# Redesigning a nanobody against dephospho-CoA kinase

Our target is dephospho-CoA kinase from Aquificaceae.

Target sequence: MQYDWKKYEDKLKALREFLEKADALSPEVEAKLYLPGEEGAEKDAKVPYILLCYYTKENVCHKRKIELFEYYLQEDLKDLISKITSMAEEFAMEIEHSEYGGG

Starting nanobody, numbered sequentially along the chain: QVQLVESGGGLVQPGGSLRLSCAASGFTLDNYLMGWFRQDPGKEREFVAALIVIIDLPAYADSVKGRFTISRDNAKNTLYLQMNNPKPEDTAVYYCARSRHYLDLSAPEEYDYWGQGTQVTVSS

Structure prediction before any mutation:
């Protein structure tokens, strides 16, 4: 659902700064924030999103997109960061479980 | 070696102020979640405040909001807790802690290194 994401520009800038630091979420999961219309963003992106990248031993990046619907950006930044961290851990566990044959 | 050393504790009167320091060595604060906790004898550690250092984003327990301020000095690699208008219920041993994770800022089990603590006593 599309919204005026530019009203959250300060929060998005802080989130980007946090995510760009090495090991922000974990050593195995990289995260990058994309804004609609930005270079490298999906051509038809309508909302900001975070692309998670989990690296395996073969340098293969397993990807997951988290679209930042408006209710995410209405939360306190610390709570949003905690939720993104939890999603990244769940993502990593899913990939690890799949690689070990669902264990 | 990672070390956290608290200082600045002591006796303070209600309505006064006190500033706690946590000197860190063996790592730089920038890449970590840093926290202050406190503990009464026989009780579990209680969350007081945390700082996501890289973006200077603080979080506070409801009981201390508006009275306590967490901050840092990167040049001294030191975390601070400014305690304004302390109350008798703020009496406790205060601990500085470090975490690499941002999953739950208020959970003591998320923190991997702890200082030895500094006693704060607020007179009644």
């Amino acid at each position: 659902m599309q919204y005026d994401w530019k009203k959250y520009e300060d929060k998005l800038k802080a989130l980007r700064e946090f995510l760009e630091k090495a090991d922000a979420l974990s050593p195995e999961v990289e995260a990058k924030l994309y804004l609609p219309g930005e270079e490298g963003a999906e051509k038809d992106a309508k909302v900001p999103y975070i692309l998670l990248c989990y690296y395996t031993k073969e340098n293969v990046c397993h990807k997951r997109k988290i679209e930042l619907f408006e209710y995410y950006l209405q939360e306190d930044l610390k709570d949003l960061i905690s939720k993104i961290t939890s999603m990244a851990e769940e993502f990593a566990m899913e990939i690890e479980h799949s690689e070990y044959g669902g264990g | 070696q990672v070390q956290l050393v608290e200082s600045g504790g002591g006796l303070v009167q209600p309505g006064g102020s006190l500033r706690l320091s946590c000197a860190a060595s063996g790592f730089t604060l920038d890449n970590y979640l840093m926290g202050w906790f406190r503990q009464d004898p026989g009780k579990e550690r209680e969350f007081v405040a945390a700082l996501i250092v890289i973006i200077d984003l603080p979080a506070y327990a409801d009981s201390v909001k508006g009275r306590f301020t967490i901050s840092r000095d990167n040049a001294k690699n030191t975390l601070y807790l400014q305690m304004n208008n302390p109350k008798p219920e703020d009496t406790a041993v205060y601990y500085c802690a470090r975490s690499r994770h941002y999953l739950d800022l208020s959970a003591p089990e998320e923190y991997d290194y702890w200082g030895q603590g500094t006693q704060v006593t607020v007179s009644s």

Every structure and binding effect we discuss is a computed prediction, and experiments might tell a different story.

## Round 1: Tyr102Lys

We begin in the nanobody's CDR3 loop with Tyr102Lys, and the modelled interaction gets weaker. The tyrosine rests against two hydrophobic target residues, Phe18 and Ile81, each on a helix. With lysine there, the nanobody can no longer be placed reliably. A flexible, charged side chain is probably a poor substitute for a ring on that surface. The starting sequence remains our working design.

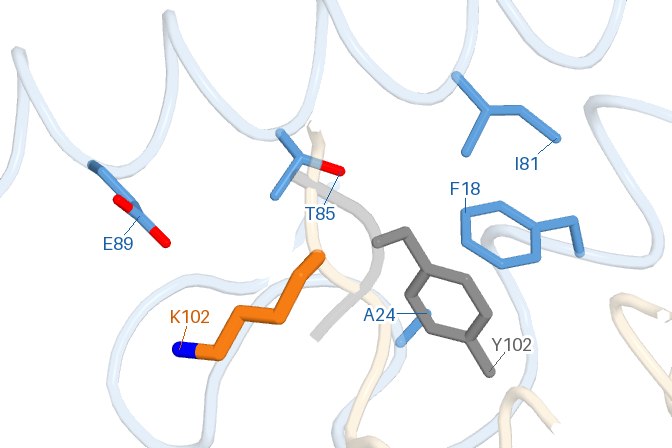
Tyr102Lys overlaid on the earlier pose, with the old side chain in gray, the new one in orange, and target residues Phe18, Ala24, Ile81, Thr85 and Glu89 in blue. In every panel, a dashed line is a polar contact in that particular model; the discussion ignores those that don't recur across predictions.

## Round 2: Tyr102Phe

At the same position, Tyr102Phe gives a predicted loss. Phenylalanine keeps the ring that meets the target's Phe18 and Ile81 and lacks only the hydroxyl, yet the binding geometry becomes uncertain. We might infer that the hydroxyl matters, although the contacts show no hydrogen bond from it that would explain why.

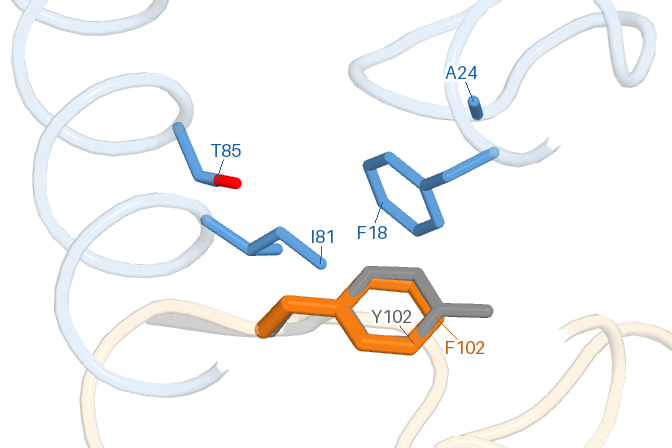
Tyr102Phe beside target residues Phe18, Ala24, Ile81 and Thr85.

## Round 3: Ile54Leu

Now we move to CDR2, where Ile54Leu weakens the modelled interaction. The isoleucine lies against Lys21, in a loop of the target, while the leucine variant finds no dependable placement. These side chains have the same size and are both hydrophobic, but isoleucine branches right next to the backbone and leucine one carbon farther out. That suggests shape matters here.

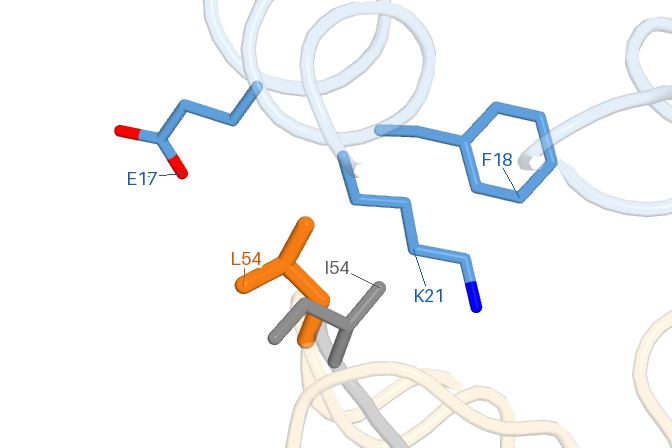
Ile54Leu with the target's Glu17, Phe18 and Lys21.

## Round 4: Leu103Phe

Back in CDR3, the swap is Leu103Phe, and the result is a predicted loss. Leu103 makes a backbone hydrogen bond to the target's Ser82 and leans on Ser86, one helical turn along. We have no trustworthy structure for the variant, but a rigid ring may be hard to accommodate so close to the helix. The leucine stays.

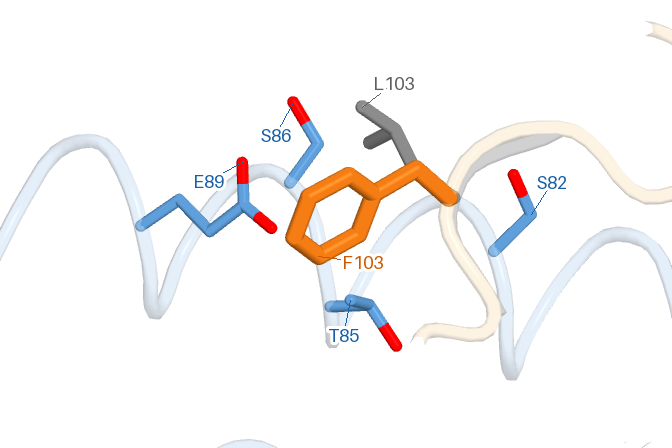
Leu103Phe superimposed on the earlier pose, near target residues Ser82, Thr85, Ser86 and Glu89.

## Round 5: Ile54Val and Leu105Met

This round pairs Ile54Val in CDR2 with Leu105Met in CDR3, and the modelled interaction gets stronger. Valine keeps the contact with the target's Lys21 and adds one with Phe18. Methionine lies against the target's Lys78, as leucine does before the swap.

Valine preserves isoleucine's branching in a smaller side chain, which may let CDR2 settle closer, and flexible methionine may suit the hydrocarbon stretch of a lysine. We cannot divide the credit between them. Both swaps enter the working design.

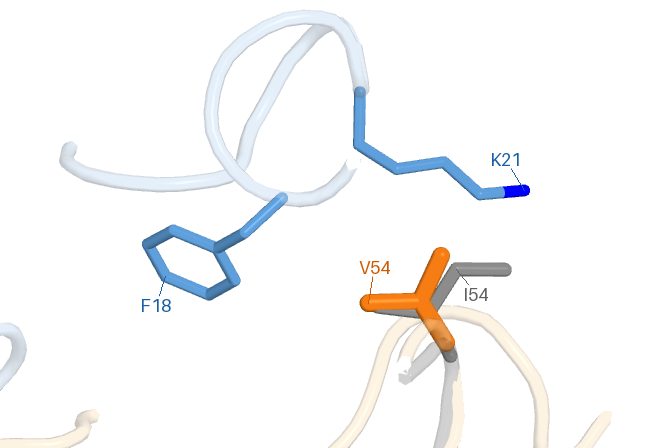
Ile54Val next to the target's Phe18 and Lys21.

## Round 6: Leu57Phe and Arg100Leu

Next come Leu57Phe in CDR2 and Arg100Leu in CDR3, which together bring a large predicted loss. In the working design, Leu57 sits against the target's Leu77 and Lys78, and Arg100 forms a salt bridge with its Asp23. The variant has no convincing docked arrangement. Leucine cannot supply that charge pairing, and phenylalanine may crowd the helix, so either swap could be responsible. We keep neither.

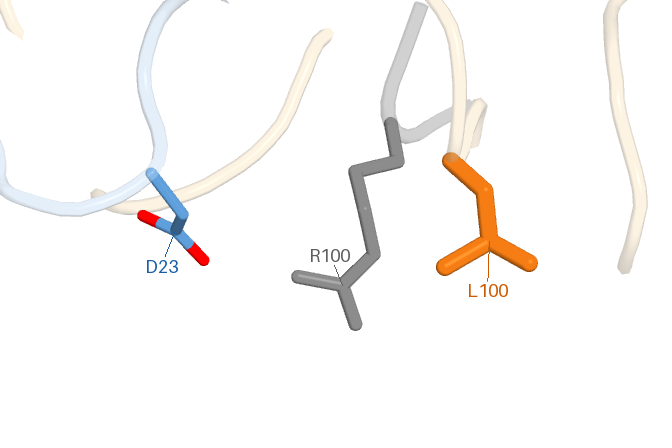
Arg100Leu laid over the earlier pose, with the target's Asp23.

## Round 7: Val54Gln

With Val54Gln in CDR2, the modelled interaction gets much weaker. Valine contacts the target's Phe18 and Lys21, and where glutamine would sit is unclear. Think of what those neighbours offer: an aromatic ring and the carbon chain of a lysine. A compact nonpolar group plausibly fits them better than a longer chain ending in a polar amide.

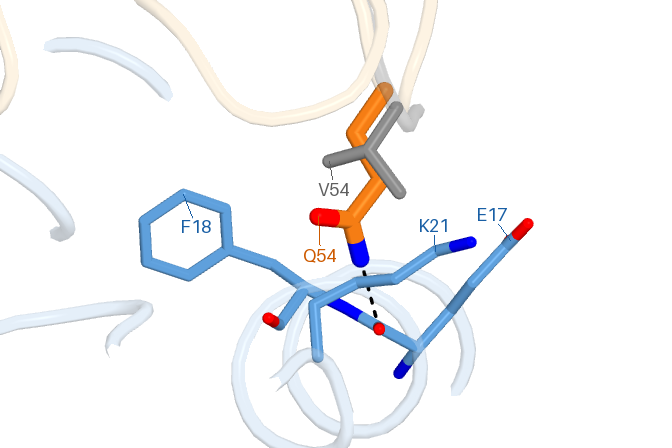
Val54Gln among target residues Glu17, Phe18 and Lys21.

## Round 8: Asp30Tyr and Ile52Tyr

Here we have Asp30Tyr in CDR1 with Ile52Tyr in CDR2, and the predicted loss is large. Asp30 only grazes the target's Lys21, whereas Ile52 engages both Phe18 and Ile81. With the two tyrosines, no reliable complex emerges. Extra bulk at the more central position 52 is a reasonable suspect, but this pair of swaps cannot establish that.

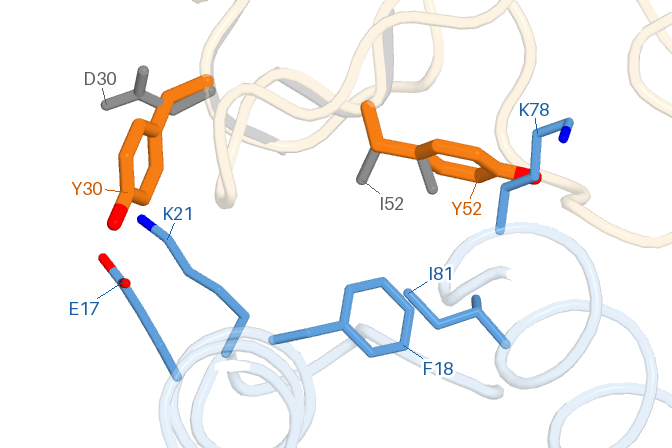
Ile52Tyr and Asp30Tyr overlaid on the earlier pose, with target residues Glu17, Phe18, Lys21, Lys78 and Ile81.

## Round 9: Asn31Thr

The CDR1 swap Asn31Thr leaves the modelled interaction about the same. Asparagine just brushes the target's Lys21, and threonine makes fuller contact with it, perhaps through its methyl group. Elsewhere, the nanobody's Tyr102 now reaches the target's Ala24. Notice that added contacts need not amount to a predicted gain. The working design keeps Asn31.

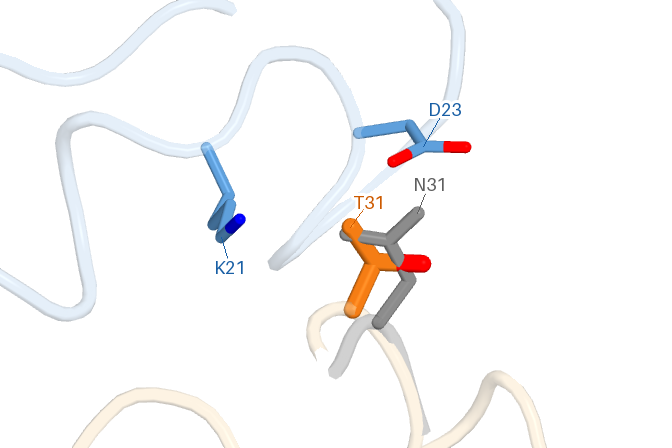
Asn31Thr near the target's Lys21 and Asp23.

## Round 10: Tyr102Lys

We revisit Tyr102Lys, now alongside Val54 and Met105, and the modelled interaction becomes far weaker. In this working design, the tyrosine contacts the target's Phe18 and Ile81 and also makes a backbone hydrogen bond to Ser82. Lysine again leaves the nanobody without a settled position, so the swaps from round 5 do not appear to make the tyrosine dispensable.

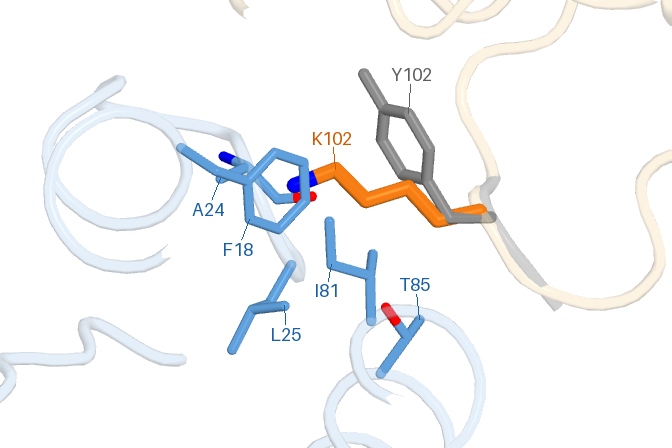
Tyr102Lys placed on the earlier pose, with target residues Phe18, Ala24, Leu25, Ile81 and Thr85.

## Round 11: Val54Trp and Tyr102His

Combining Val54Trp in CDR2 with Tyr102His in CDR3 produces a predicted loss. Tryptophan retains valine's contacts with the target's Phe18 and Lys21 and adds a hydrogen bond to the Phe18 backbone. Histidine, however, gives up tyrosine's contacts with Phe18, Ile81 and Ser82, and only skims the target's Thr85.

The contacts point toward the smaller, more polar ring at 102 as the problem, though we never see tryptophan alone. Neither swap carries forward.

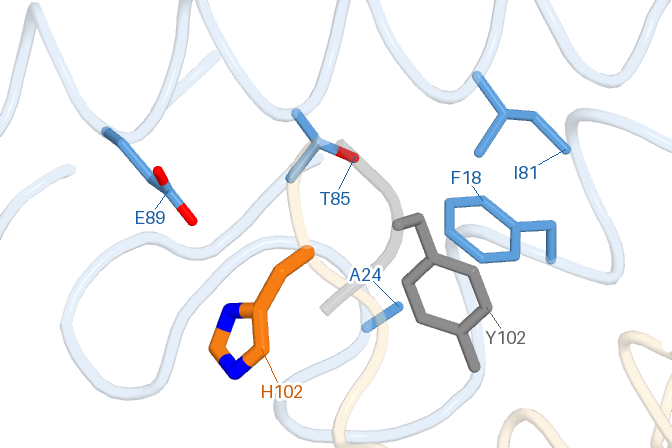
Tyr102His with target residues Phe18, Ala24, Ile81, Thr85 and Glu89.

## Round 12: Leu103Gly

With Leu103Gly in CDR3, predicted binding is essentially unchanged. Leucine here lies along the target's Thr85, Ser86 and Glu89. Glycine loses those contacts but keeps the backbone hydrogen bond to Ser82, while the nanobody's Tyr102 picks up the target's Ala24.

Put this beside round 4, and the backbone seems to matter most at 103: the side chain can go, but a bulky ring is poorly tolerated. Leu103 stays in the working design.

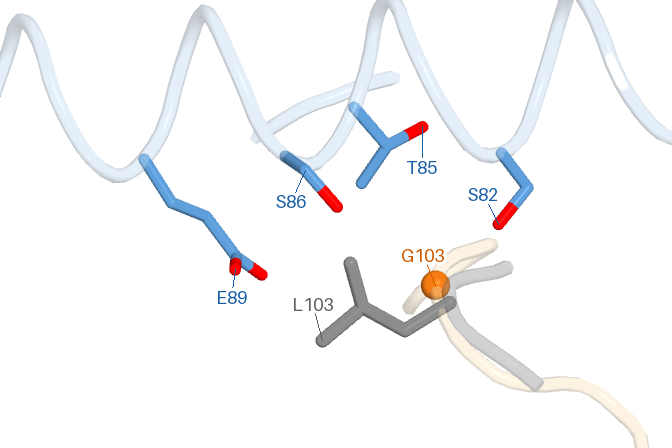
Leu103Gly beside the target's Ser82, Thr85, Ser86 and Glu89.

## Round 13: Tyr102Phe and Met105Ile

Two CDR3 swaps, Tyr102Phe and Met105Ile, make the modelled interaction much weaker. Beforehand, Tyr102 engages the target's Phe18, Ile81 and Ser82, and Met105 rests on Lys78. Afterward, the complex is too uncertain to read. Phenylalanine alone is already unfavorable in round 2. The stiffer, branched isoleucine may add to the cost, but the background has changed too, so we cannot be sure.

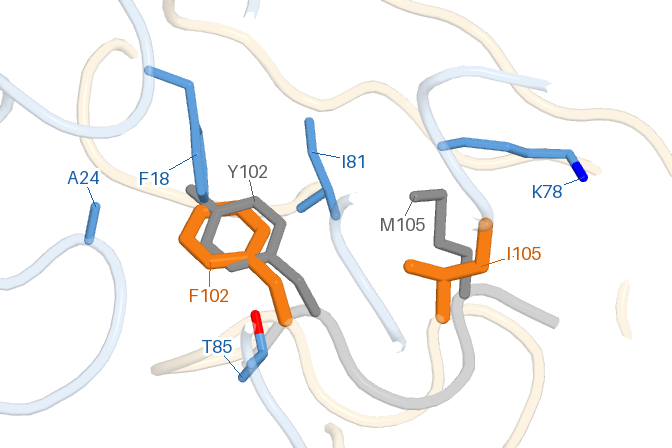
Tyr102Phe and Met105Ile with target residues Phe18, Ala24, Lys78, Ile81 and Thr85.

## Round 14: Ile55Phe

Turning to CDR2, Ile55Phe leads to a large predicted loss. Isoleucine fits against Glu17 and Phe18 on a target helix, and the phenylalanine variant has no well-defined binding mode. Both side chains are hydrophobic, so the likelier issue is shape, with a broad, flat ring unable to use the space that suits isoleucine.

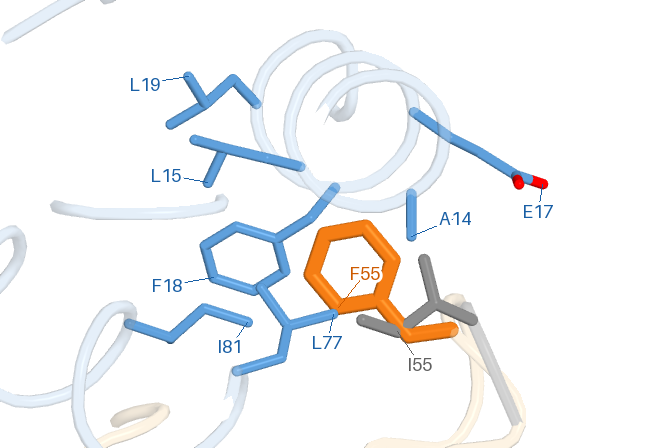
Ile55Phe superimposed on the earlier pose, among target residues including Ala14, Glu17, Phe18, Leu77 and Ile81.

## Round 15: Tyr102Ile

The swap this time is Tyr102Ile in CDR3, and the modelled interaction weakens. Isoleucine still reaches the target's Phe18 and Ile81, and the backbone hydrogen bond moves from Ser82 to Thr85. The nanobody's Asn31 also gains a backbone hydrogen bond to the target's Lys21. These contacts do not explain the loss, though isoleucine may cover the patch less fully than tyrosine.

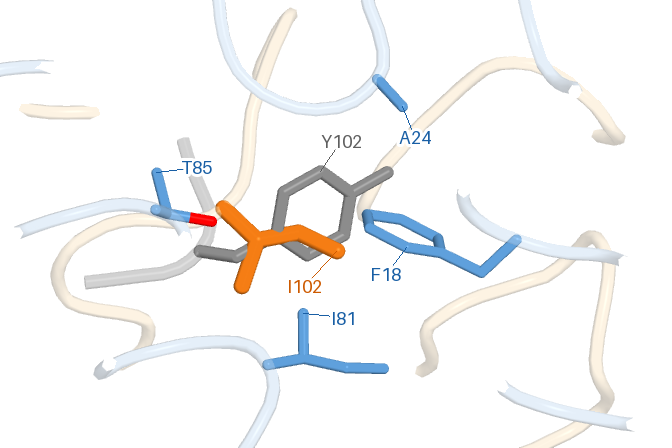
Tyr102Ile near the target's Phe18, Ala24, Ile81 and Thr85.

## Round 16: His101Ser

One position earlier in CDR3, His101Ser yields a predicted gain. Histidine hydrogen-bonds to the target's Glu89 in the starting design, but by now that contact is marginal, and serine's is equally faint. Next door, Tyr102 gains a contact with the target's Ala24. A smaller residue may let the loop settle more comfortably, though the same Ala24 contact brings no clear benefit in rounds 9 and 12. Ser101 joins the working design.

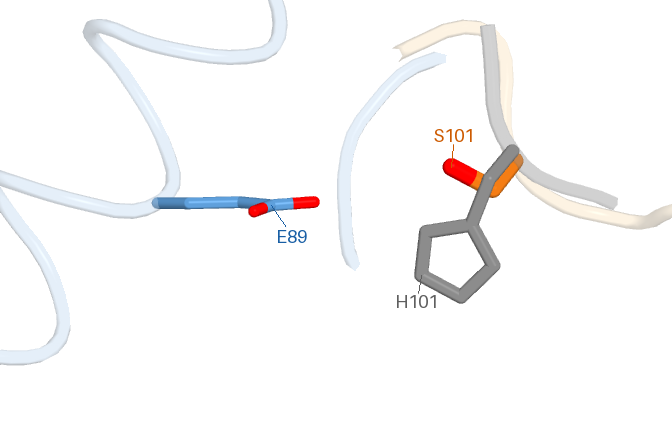
His101Ser with the target's Glu89.

## Round 17: Tyr102Arg

Now consider Tyr102Arg, with which the modelled interaction gets far weaker. Tyrosine at this stage touches the target's Phe18, Ala24 and Ile81, all nonpolar, and the arginine variant cannot be positioned with any certainty. As with lysine, the likely difficulty is bringing a positive charge onto a hydrophobic patch.

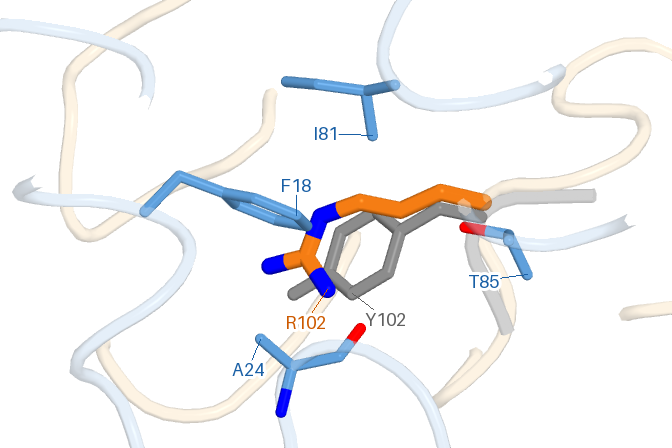
Tyr102Arg laid over the earlier pose, with target residues Phe18, Ala24, Ile81 and Thr85.

## Round 18: Tyr102Gly

For Tyr102Gly, we see a large predicted loss. Glycine has no side chain to cover the target's Phe18, Ala24 and Ile81, it may loosen the loop, and no credible bound arrangement remains. Compare this with round 12: glycine is tolerated at 103, yet one residue away the side chain appears essential. We keep the tyrosine.

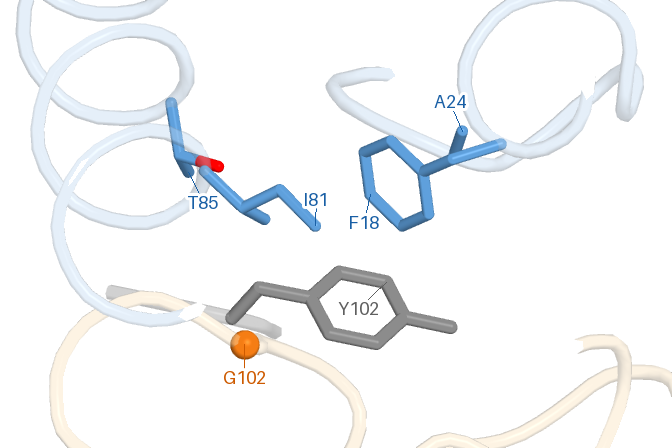
Tyr102Gly overlaid on the earlier pose, beside the target's Phe18, Ala24, Ile81 and Thr85.

## Round 19: Glu110Leu

Farther along CDR3, Glu110Leu strengthens the modelled interaction. Neither glutamate nor leucine makes a persistent contact with the target, and the nanobody's Tyr102 actually loses touch with the target's Ala24, so the contacts offer no explanation. Trading a negative charge for a hydrophobic group might change how the loop sits on the nanobody, but that is conjecture. Leu110 goes into the working design.

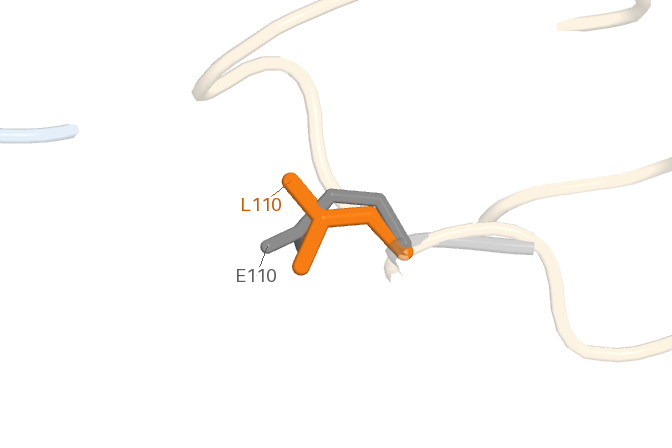
Glu110Leu, with no target residue close enough to be drawn.

## What this target wants from a binder

The best design overall carries Ile54Val, His101Ser, Leu105Met and Glu110Leu. Its modelled interaction is much stronger than that of the starting nanobody, and its interface is predicted with moderate confidence.

Final sequence: QVQLVESGGGLVQPGGSLRLSCAASGFTLDNYLMGWFRQDPGKEREFVAALIVVIDLPAYADSVKGRFTISRDNAKNTLYLQMNNPKPEDTAVYYCARSRSYLDMSAPELYDYWGQGTQVTVSS

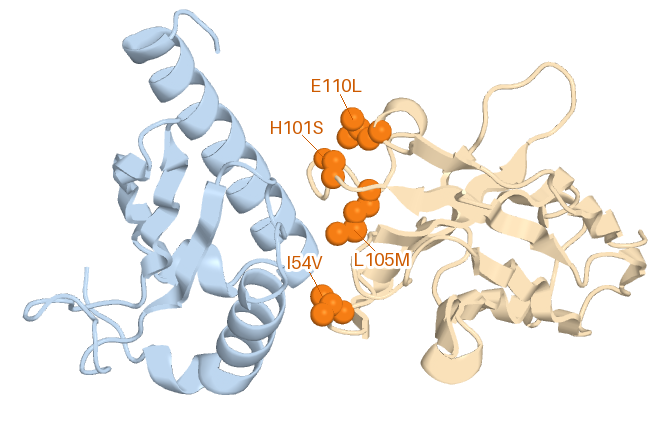
The whole final complex, with the target in pale blue, the nanobody in pale orange and the side chains that differ from the start as orange spheres.

So what should you take away? The predictions favor a well-fitted, largely hydrophobic cover over the target's Phe18 and Ile81. The nanobody's Ile52 and Tyr102 each contact both, and tyrosine is preferred at 102 over every replacement tried, even phenylalanine.

Around that centre, they favor aliphatic side chains in CDR2: Val54 against the target's Phe18 and Lys21, Ile55 against Glu17 and Phe18, and Leu57 against Leu77 and Lys78. The nanobody's Ala59 and Met105 give Lys78 further nonpolar partners. At 103, the backbone hydrogen bond to the target's Ser82 seems more important than the side chain. A small serine at 101 and a leucine at 110 are also favored, despite little or no direct contact.

The predictions argue against a positive charge or a missing side chain at 102, leucine or glutamine at 54, and phenylalanine at 55 or 103. Aromatic rings at 52 and 57, and removing the salt bridge between Arg100 and the target's Asp23, also deserve caution, although we see those changes only in paired swaps.